# Mutations in a minibinder against a peptidase C51 domain-containing protein

The target was the peptidase C51 domain-containing protein from Symbiodinium natans.

Target sequence: MTTAAQPAEPVEAAIEYALKLSGVPYGWWRGGDIPKKAPMWAEDGPAPAPEMVESCNCAGLTNLMLRSVGQPLPSHKDNGCGGTGAYGAVYASVWQSFDLETIYPRGTLLLRKYRSVEDQGHVAVVLEPAGRDAKVLQSHCAGFPSTSPGVNATYTVAESHCGGYYEFAVLPTDWLQPARSGQPASA

Starting binder sequence: SKEELRRIAREKLREYRAIAVERGDARLIGDLNQFADALNHGRLDSEEDLAEHRQEFTEHFLERISEQ

The predicted pose of the binder on its target:
């Protein structure tokens, strides 16, 4: 029998961290500052205290979630580091095709893949197992959909999908808590 | 216009991204994608913002690619 592991603790900790970012405006991930000498949108290491985050974009939010629980940012030689292309490339072995009628668990990553400079895709996080009516946590700009830019949970899966937007889903244990331990070692 | 400047900047980013992909430089690809995101979502709306990003972006990119 497995002990009461912490399989949900990293997922809940990441979501708790990200919810503290609610209301942070949309911007490139490094606190909203225009990048200076080095664009530093995908920093490794521990997540900053939430009050230090001045802005973030869609993948910036999920990067901070990964950092908050000690998971590495996705990185791929052809698709980059920390962006939607990297998310697509790195998690391709574990994703599912998105289906609007599927009930995804809390913490599921919804992904629109990188396509081009003009359409870089998007990521959002399912907050509840309520299928198409579940709220998603995301950071999005004004534009489409156009109200409440920045970090928010205003929209449902169906509303943010808008009939065709998301392509893939990654279960919370596959991105926020990939299997990393074997059986516990006996002391 | 701002839209025209963004269009020109995106074309440059596309060119630079192709070079970064050819080199397999995941960090540089990510940095270029982040600049593209800023352009697509209106954060580079003034000549001042564009000048700051253009200088840093060009210096960063050229240094990275010219080291080989």
């Amino acid at each position: 029998m497995t002990t009461a592991a912490q399989p949900a603790e990293p997922v809940e900790a990441a979501i708790e961290y990200a919810l503290k970012l609610s209301g942070v405006p949309y911007g490139w991930w490094r606190g909203g500052d225009i990048p200076k000498k080095a664009p530093m949108w995908a920093e490794d290491g521990p997540a900053p205290a939430p009050e230090m985050v001045e802005s973030c974009n869609c993948a910036g939010l999920t990067n901070l979630m990964l950092r908050s629980v000690g998971q590495p940012l996705p990185s791929h030689k052809d698709n980059g580091c920390g962006g939607t292309g990297a998310y697509g490339a790195v998690y391709a072995s574990v994703w599912q095709s998105f289906d609007l009628e599927t009930i995804y668990p809390r913490g599921t990553l919804l992904l629109r893949k990188y396509r081009s400079v003009e359409d870089q895709g998007h990521v959002a996080v399912v907050l509840e197992p309520a299928g198409r009516d579940a709220k998603v946590l995301q950071s999005h700009c004004a534009g489409f959909p156009s109200t409440s830019p920045g970090v928010n949970a205003t929209y449902t899966v169906a509303e943010s999908h808008c009939g065709g937007y998301y392509e893939f889903a990654v279960l919370p244990t596959d991105w926020l808590q990939p299997a990393r331990s074997g059986q516990p070692a006996s002391a | 216009s701002k839209e025209e400047l963004r269009r020109i900047a995106r074309e440059k980013l596309r060119e630079y991204r192709a070079i970064a992909v050819e080199r397999g430089d995941a960090r540089l690809i990510g940095d270029l994608n982040q600049f593209a995101d800023a352009l697509n979502h209106g954060r580079l709306d003034s000549e001042e913002d564009l000048a700051e990003h253009r200088q840093e972006f060009t210096e960063h990119f050229l240094e990275r690619i010219s080291e080989q």

All structures and binding effects here are model predictions, and experiments might show something different.

1. H41W, in the binder's second helix, made no real difference to the calculation, and the starting design remained the baseline. Tryptophan lay against target Tyr26 and Cys141 just as histidine had, so the larger ring found no new partner.

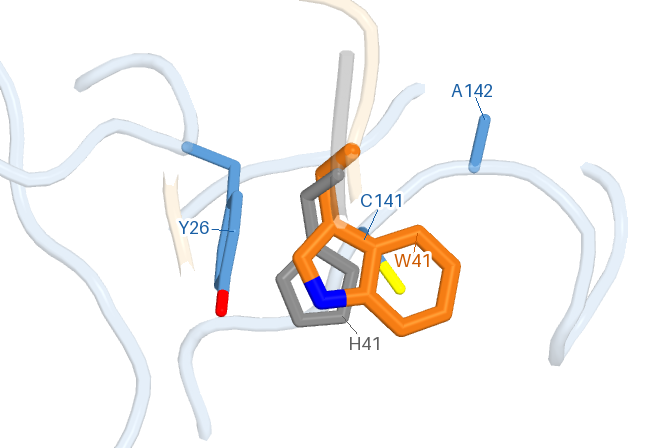
H41W beside target Tyr26, Cys141 and Ala142, with the old side chain in gray, the new one in orange and target residues in blue. Only one of the repeated predictions is pictured each time, with dashes for its possible hydrogen bonds; a bond that most other predictions lack is treated as absent in the text.

2. D37L, also in the second helix, was disfavored by the calculation. Binder Asp37 had rested against target Tyr26 and hydrogen-bonded to both Tyr26 and Asn57, whereas the leucine variant could not be placed reliably. A leucine side chain cannot form hydrogen bonds, which probably explains the setback. Asp37 was retained.

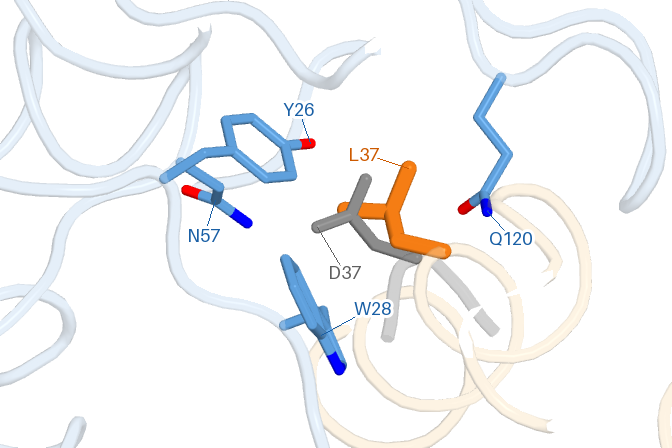
D37L with target Tyr26, Trp28, Asn57 and Gln120.

3. The calculation favored R43L, in the loop after the second helix, and this variant became the baseline. Arginine had touched target Gly27 and donated a hydrogen bond to the backbone of Tyr26. Leucine gave these up and settled against Tyr26, suggesting that a compact nonpolar side chain suited this surface better than a long, charged one.

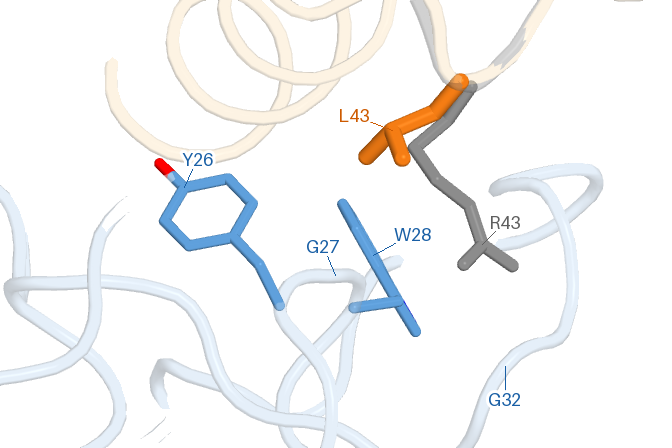
R43L near target Tyr26, Gly27, Trp28 and Gly32.

4. D31A, in the second helix, was disfavored and dropped. Aspartate and alanine both made contact with target Trp41, so the contacts did not explain the cost of removing the carboxylate.

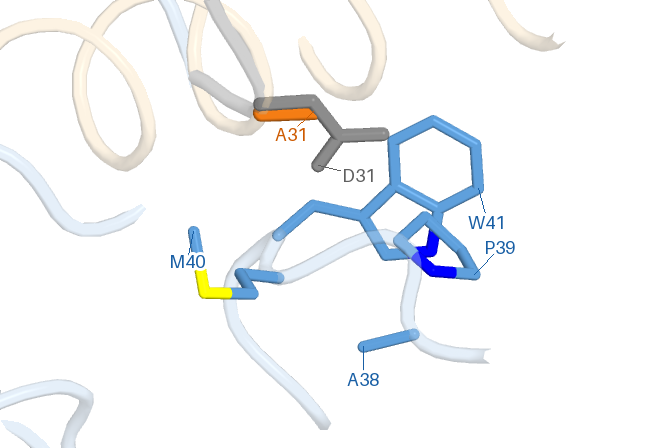
D31A alongside target Ala38, Pro39, Met40 and Trp41.

5. The calculation disfavored Q34M, in the middle of the second helix. Binder Gln34 had nestled among target Trp28, Trp29, Pro39 and Trp41 while hydrogen-bonding to Asn57. Methionine kept the tryptophan contacts but lost Pro39 and the hydrogen bond. Despite its aromatic lining, this site seemed to reward a polar tip as well as packing, and glutamine stayed.

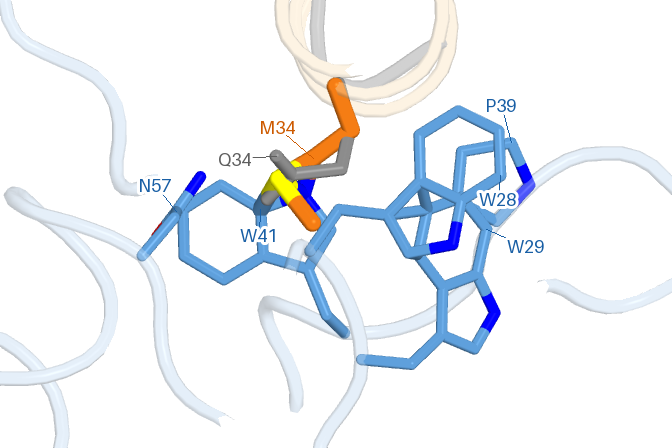
Q34M among target Trp28, Trp29, Pro39, Trp41 and Asn57.

6. H41S, near the end of the second helix, was strongly favored and joined R43L in the baseline. Serine kept histidine's contacts with target Tyr26 and Cys141, while binder Leu43 lost its contact with Tyr26. These changes did not account for so large a gain. Since tryptophan had brought no benefit here, one possibility is that a small residue fitted more easily than either ring.

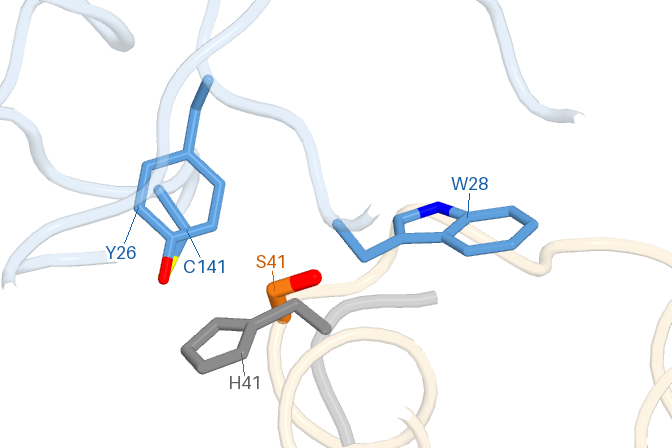
H41S with target Tyr26, Trp28 and Cys141.

7. Q34D was disfavored relative to the new baseline and was not kept. Aspartate preserved glutamine's hydrogen bond to target Asn57 and its contact with Pro39, but no longer reached Trp29 or Trp41. Binder Asp37 also lost its hydrogen bond to Asn57, although binder Arg27 gained a salt bridge to target Asp44. The shorter side chain probably sacrificed useful packing, and its charge may have disturbed Asp37, a helical turn away.

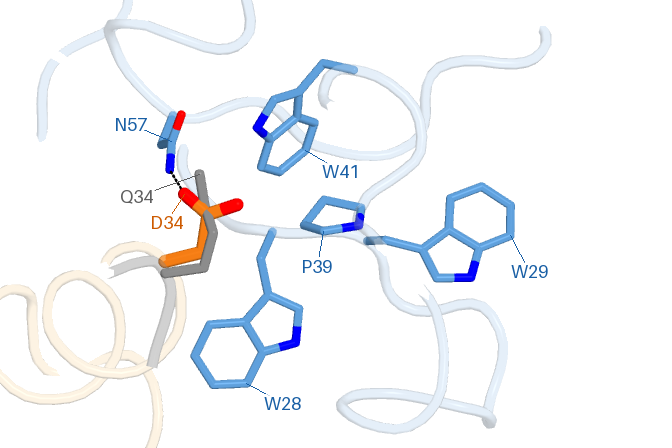
Q34D among target Trp28, Trp29, Pro39, Trp41 and Asn57.

8. The loop mutation L43W was strongly disfavored, so leucine stayed. In this baseline Leu43 lay against target Gly27 and Trp28. Tryptophan met the same residues, and binder Arg27 gained a salt bridge to target Asp44. Nothing in those contacts explained the large penalty, though the rigid indole may have been too bulky for the loop to accommodate.

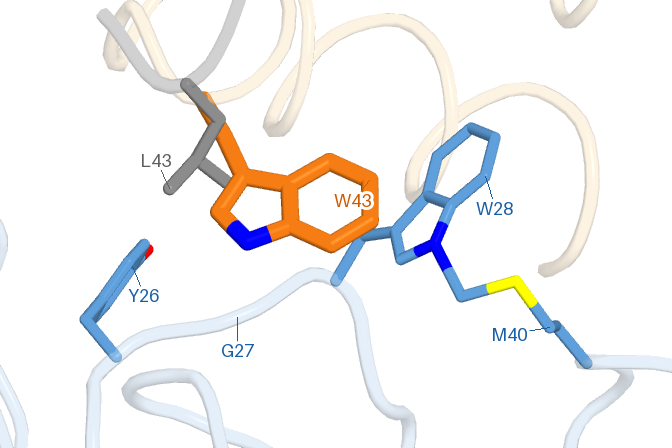
L43W near target Tyr26, Gly27, Trp28 and Met40.

9. The calculation strongly disfavored R10E, in the first helix, and it was discarded. Arginine had lain along target Val117 and Glu118. Glutamate instead put a negative charge close to Glu118, and binder Asn40 stopped packing against that residue too. Repulsion between the carboxylates was the likely cause.

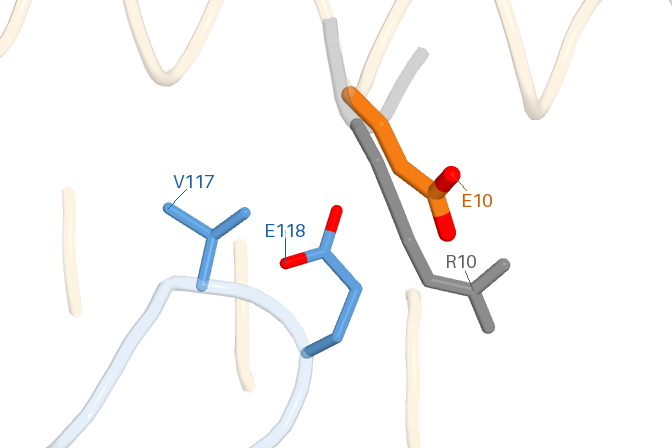
R10E beside target Val117 and Glu118.

10. A26N, at the start of the second helix, was strongly disfavored. Alanine had sat against target Gly80, with a main-chain hydrogen bond to the backbone of Cys81. Asparagine touched target Lys77 and Gly80 and hydrogen-bonded to Ser75, but the backbone pairing disappeared. Alanine was retained, its small size probably allowing a close approach that the added side-chain contacts could not replace.

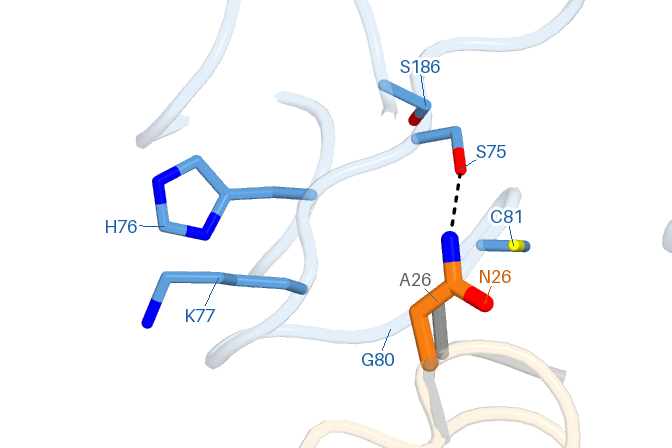
A26N with target Ser75, His76, Lys77, Gly80 and Cys81.

11. The calculation was indifferent to F35Y, in the second helix, and the baseline stood. Phenylalanine had contacted target Trp29, whereas tyrosine contacted Trp28, and binder Glu56 came to rest against target Lys36. Trading one aromatic neighbor for another appeared to be an even exchange.

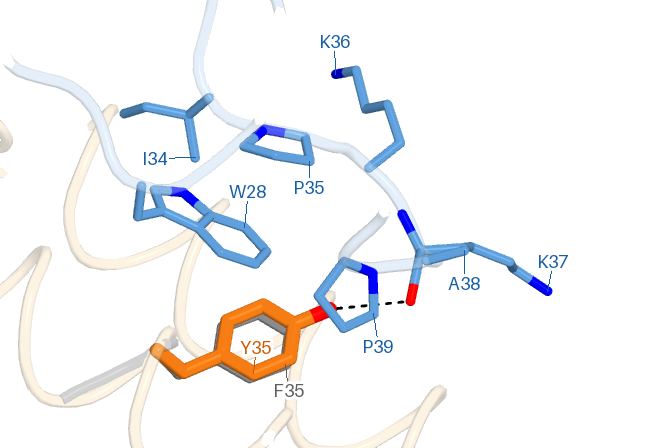
F35Y near target Trp28 and the stretch from Ile34 to Pro39.

12. R27K, early in the second helix, was neutral and was not adopted. Arginine had only grazed target Ala38, Ala42, Glu43 and Cys81, and lysine merely brushed Ala42 and Cys81. With the positive charge preserved and the contacts so light, there was probably little to gain or lose.

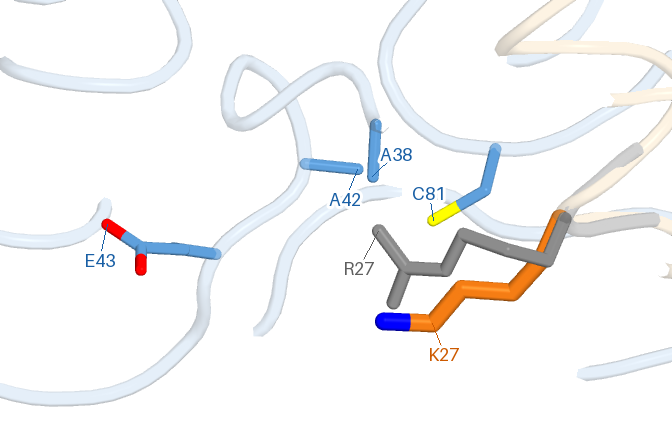
R27K with target Ala38, Ala42, Glu43 and Cys81.

13. D31Y was disfavored by the calculation and set aside. Aspartate had made only glancing contact with target Trp29 in this baseline, while tyrosine leaned on Ala38 and Pro39. Binder Arg27 gained a salt bridge to target Asp44, but binder Asn33 lost its backbone hydrogen bond to target Gln120. That loss may have contributed, although alanine had also been disfavored, hinting that Asp31 had a role its contacts did not reveal.

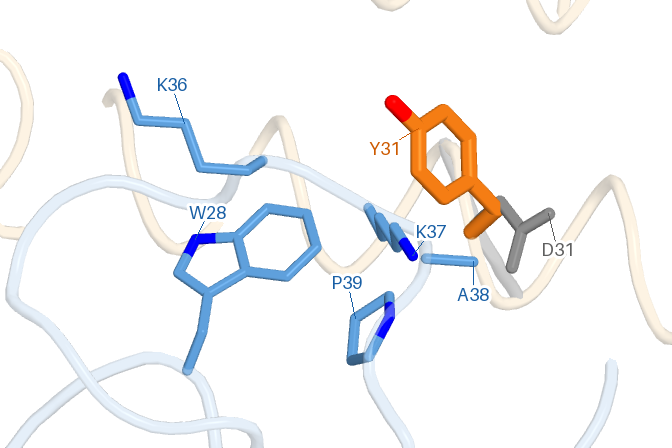
D31Y alongside target Trp28, Lys36, Lys37, Ala38 and Pro39.

14. N33D, in the second helix, was favored and carried into the baseline. Aspartate kept the backbone hydrogen bond to target Gln120, added a hydrogen bond to Tyr114, and fitted against both residues. A carboxylate is a good acceptor for a tyrosine hydroxyl, which may explain the benefit from almost no change in size.

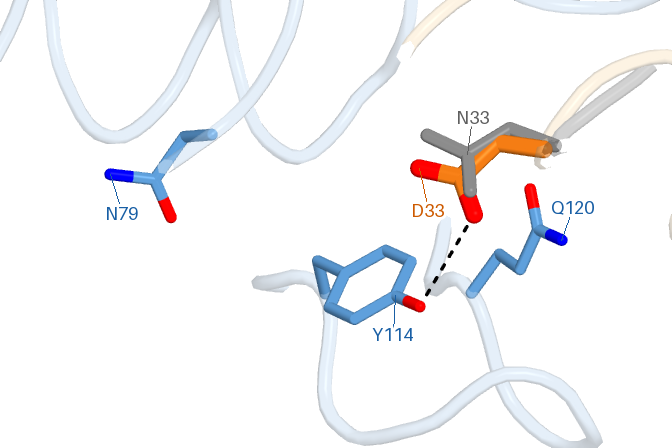
N33D beside target Asn79, Tyr114 and Gln120.

15. H60F, in the third helix, was neither favored nor disfavored, and histidine stayed. The contact moved from target Ala38 with histidine to target Lys36 with phenylalanine, suggesting that either ring could find a comparable resting place along this stretch.

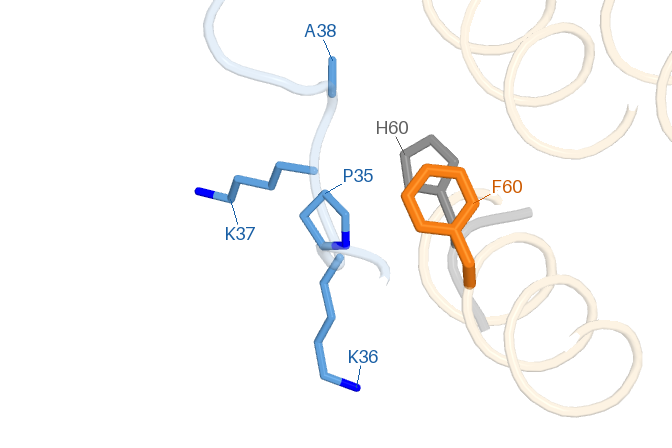
H60F near target Pro35, Lys36, Lys37 and Ala38.

16. D45N, in the loop between the second and third helices, left the prediction essentially unchanged and was not kept. Neither residue made a lasting contact with the target, consistent with the charge here mattering little.

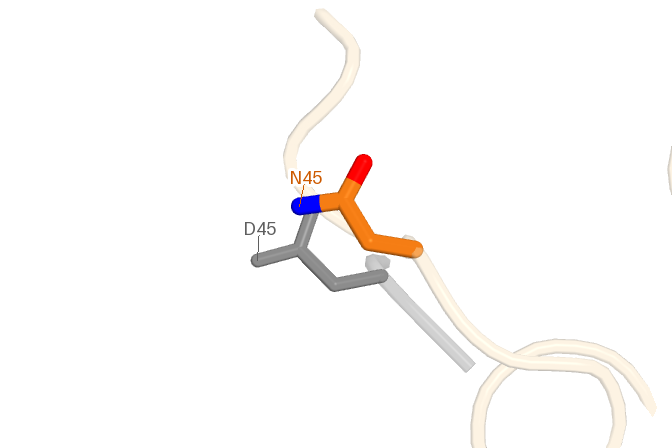
D45N, with no target residue close enough to be drawn.

17. Q34R came out about level with the baseline, so glutamine remained. Arginine kept the contact with target Trp28 but exchanged Trp29 and Trp41 for Pro39 and Ala42, and it hydrogen-bonded to the backbone of target Cys81 in place of Asn57. Like glutamine, it combined reach with a polar end, which may be why it was tolerated when methionine and aspartate were not.

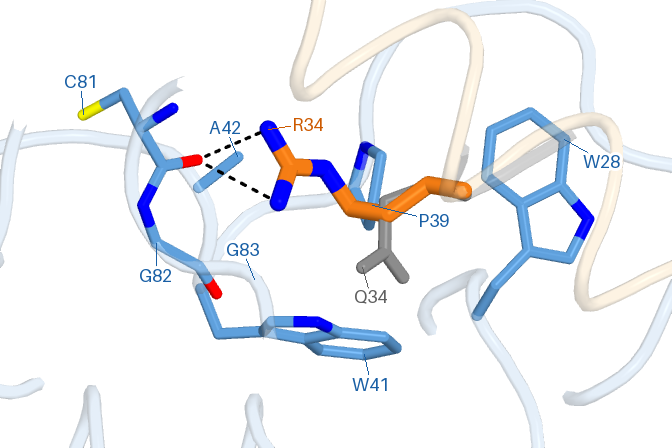
Q34R among target Trp28, Pro39, Trp41, Ala42 and Cys81.

The best design carried R43L, H41S and N33D. The calculation strongly favored it over the starting binder, and its interface was predicted with confidence.

Final binder sequence: SKEELRRIAREKLREYRAIAVERGDARLIGDLDQFADALNSGLLDSEEDLAEHRQEFTEHFLERISEQ

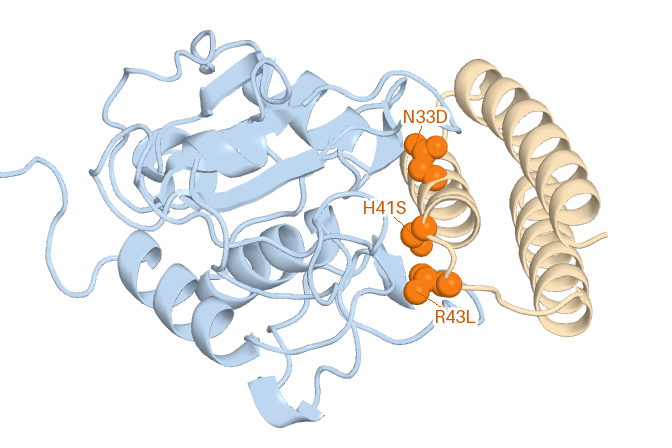
The final complex, with the target in pale blue, the binder in pale orange and the side chains that differ from the start as orange spheres.

Against this target, the predictions favored a second helix that combined packing with well-placed hydrogen bonds. Binder Asp33 engaged target Tyr114 and Gln120, and binder Asp37 engaged target Tyr26 and Asn57. Position 34 did best with a long, polar-tipped side chain, either glutamine or arginine. Small residues were preferred toward the ends of the helix: alanine at 26, where the backbone paired with target Cys81, and serine at 41, beside target Tyr26 and Cys141. In the following loop, leucine was the best residue tried at 43.

In the first helix, binder Arg10 and Arg14 met target Val117 and Glu118, and binder Arg17 hydrogen-bonded to target Tyr114. Of these arginines, only Arg10 was tested. Binder Phe35, Ala38 and His53 covered target Trp28, with tyrosine serving about equally well at 35. The predictions argued against a negative charge at 10, a larger residue such as asparagine at 26, nonpolar replacements at 34 or 37, a short acid at 34, tryptophan at 43, and exchanging Asp31 for alanine or tyrosine.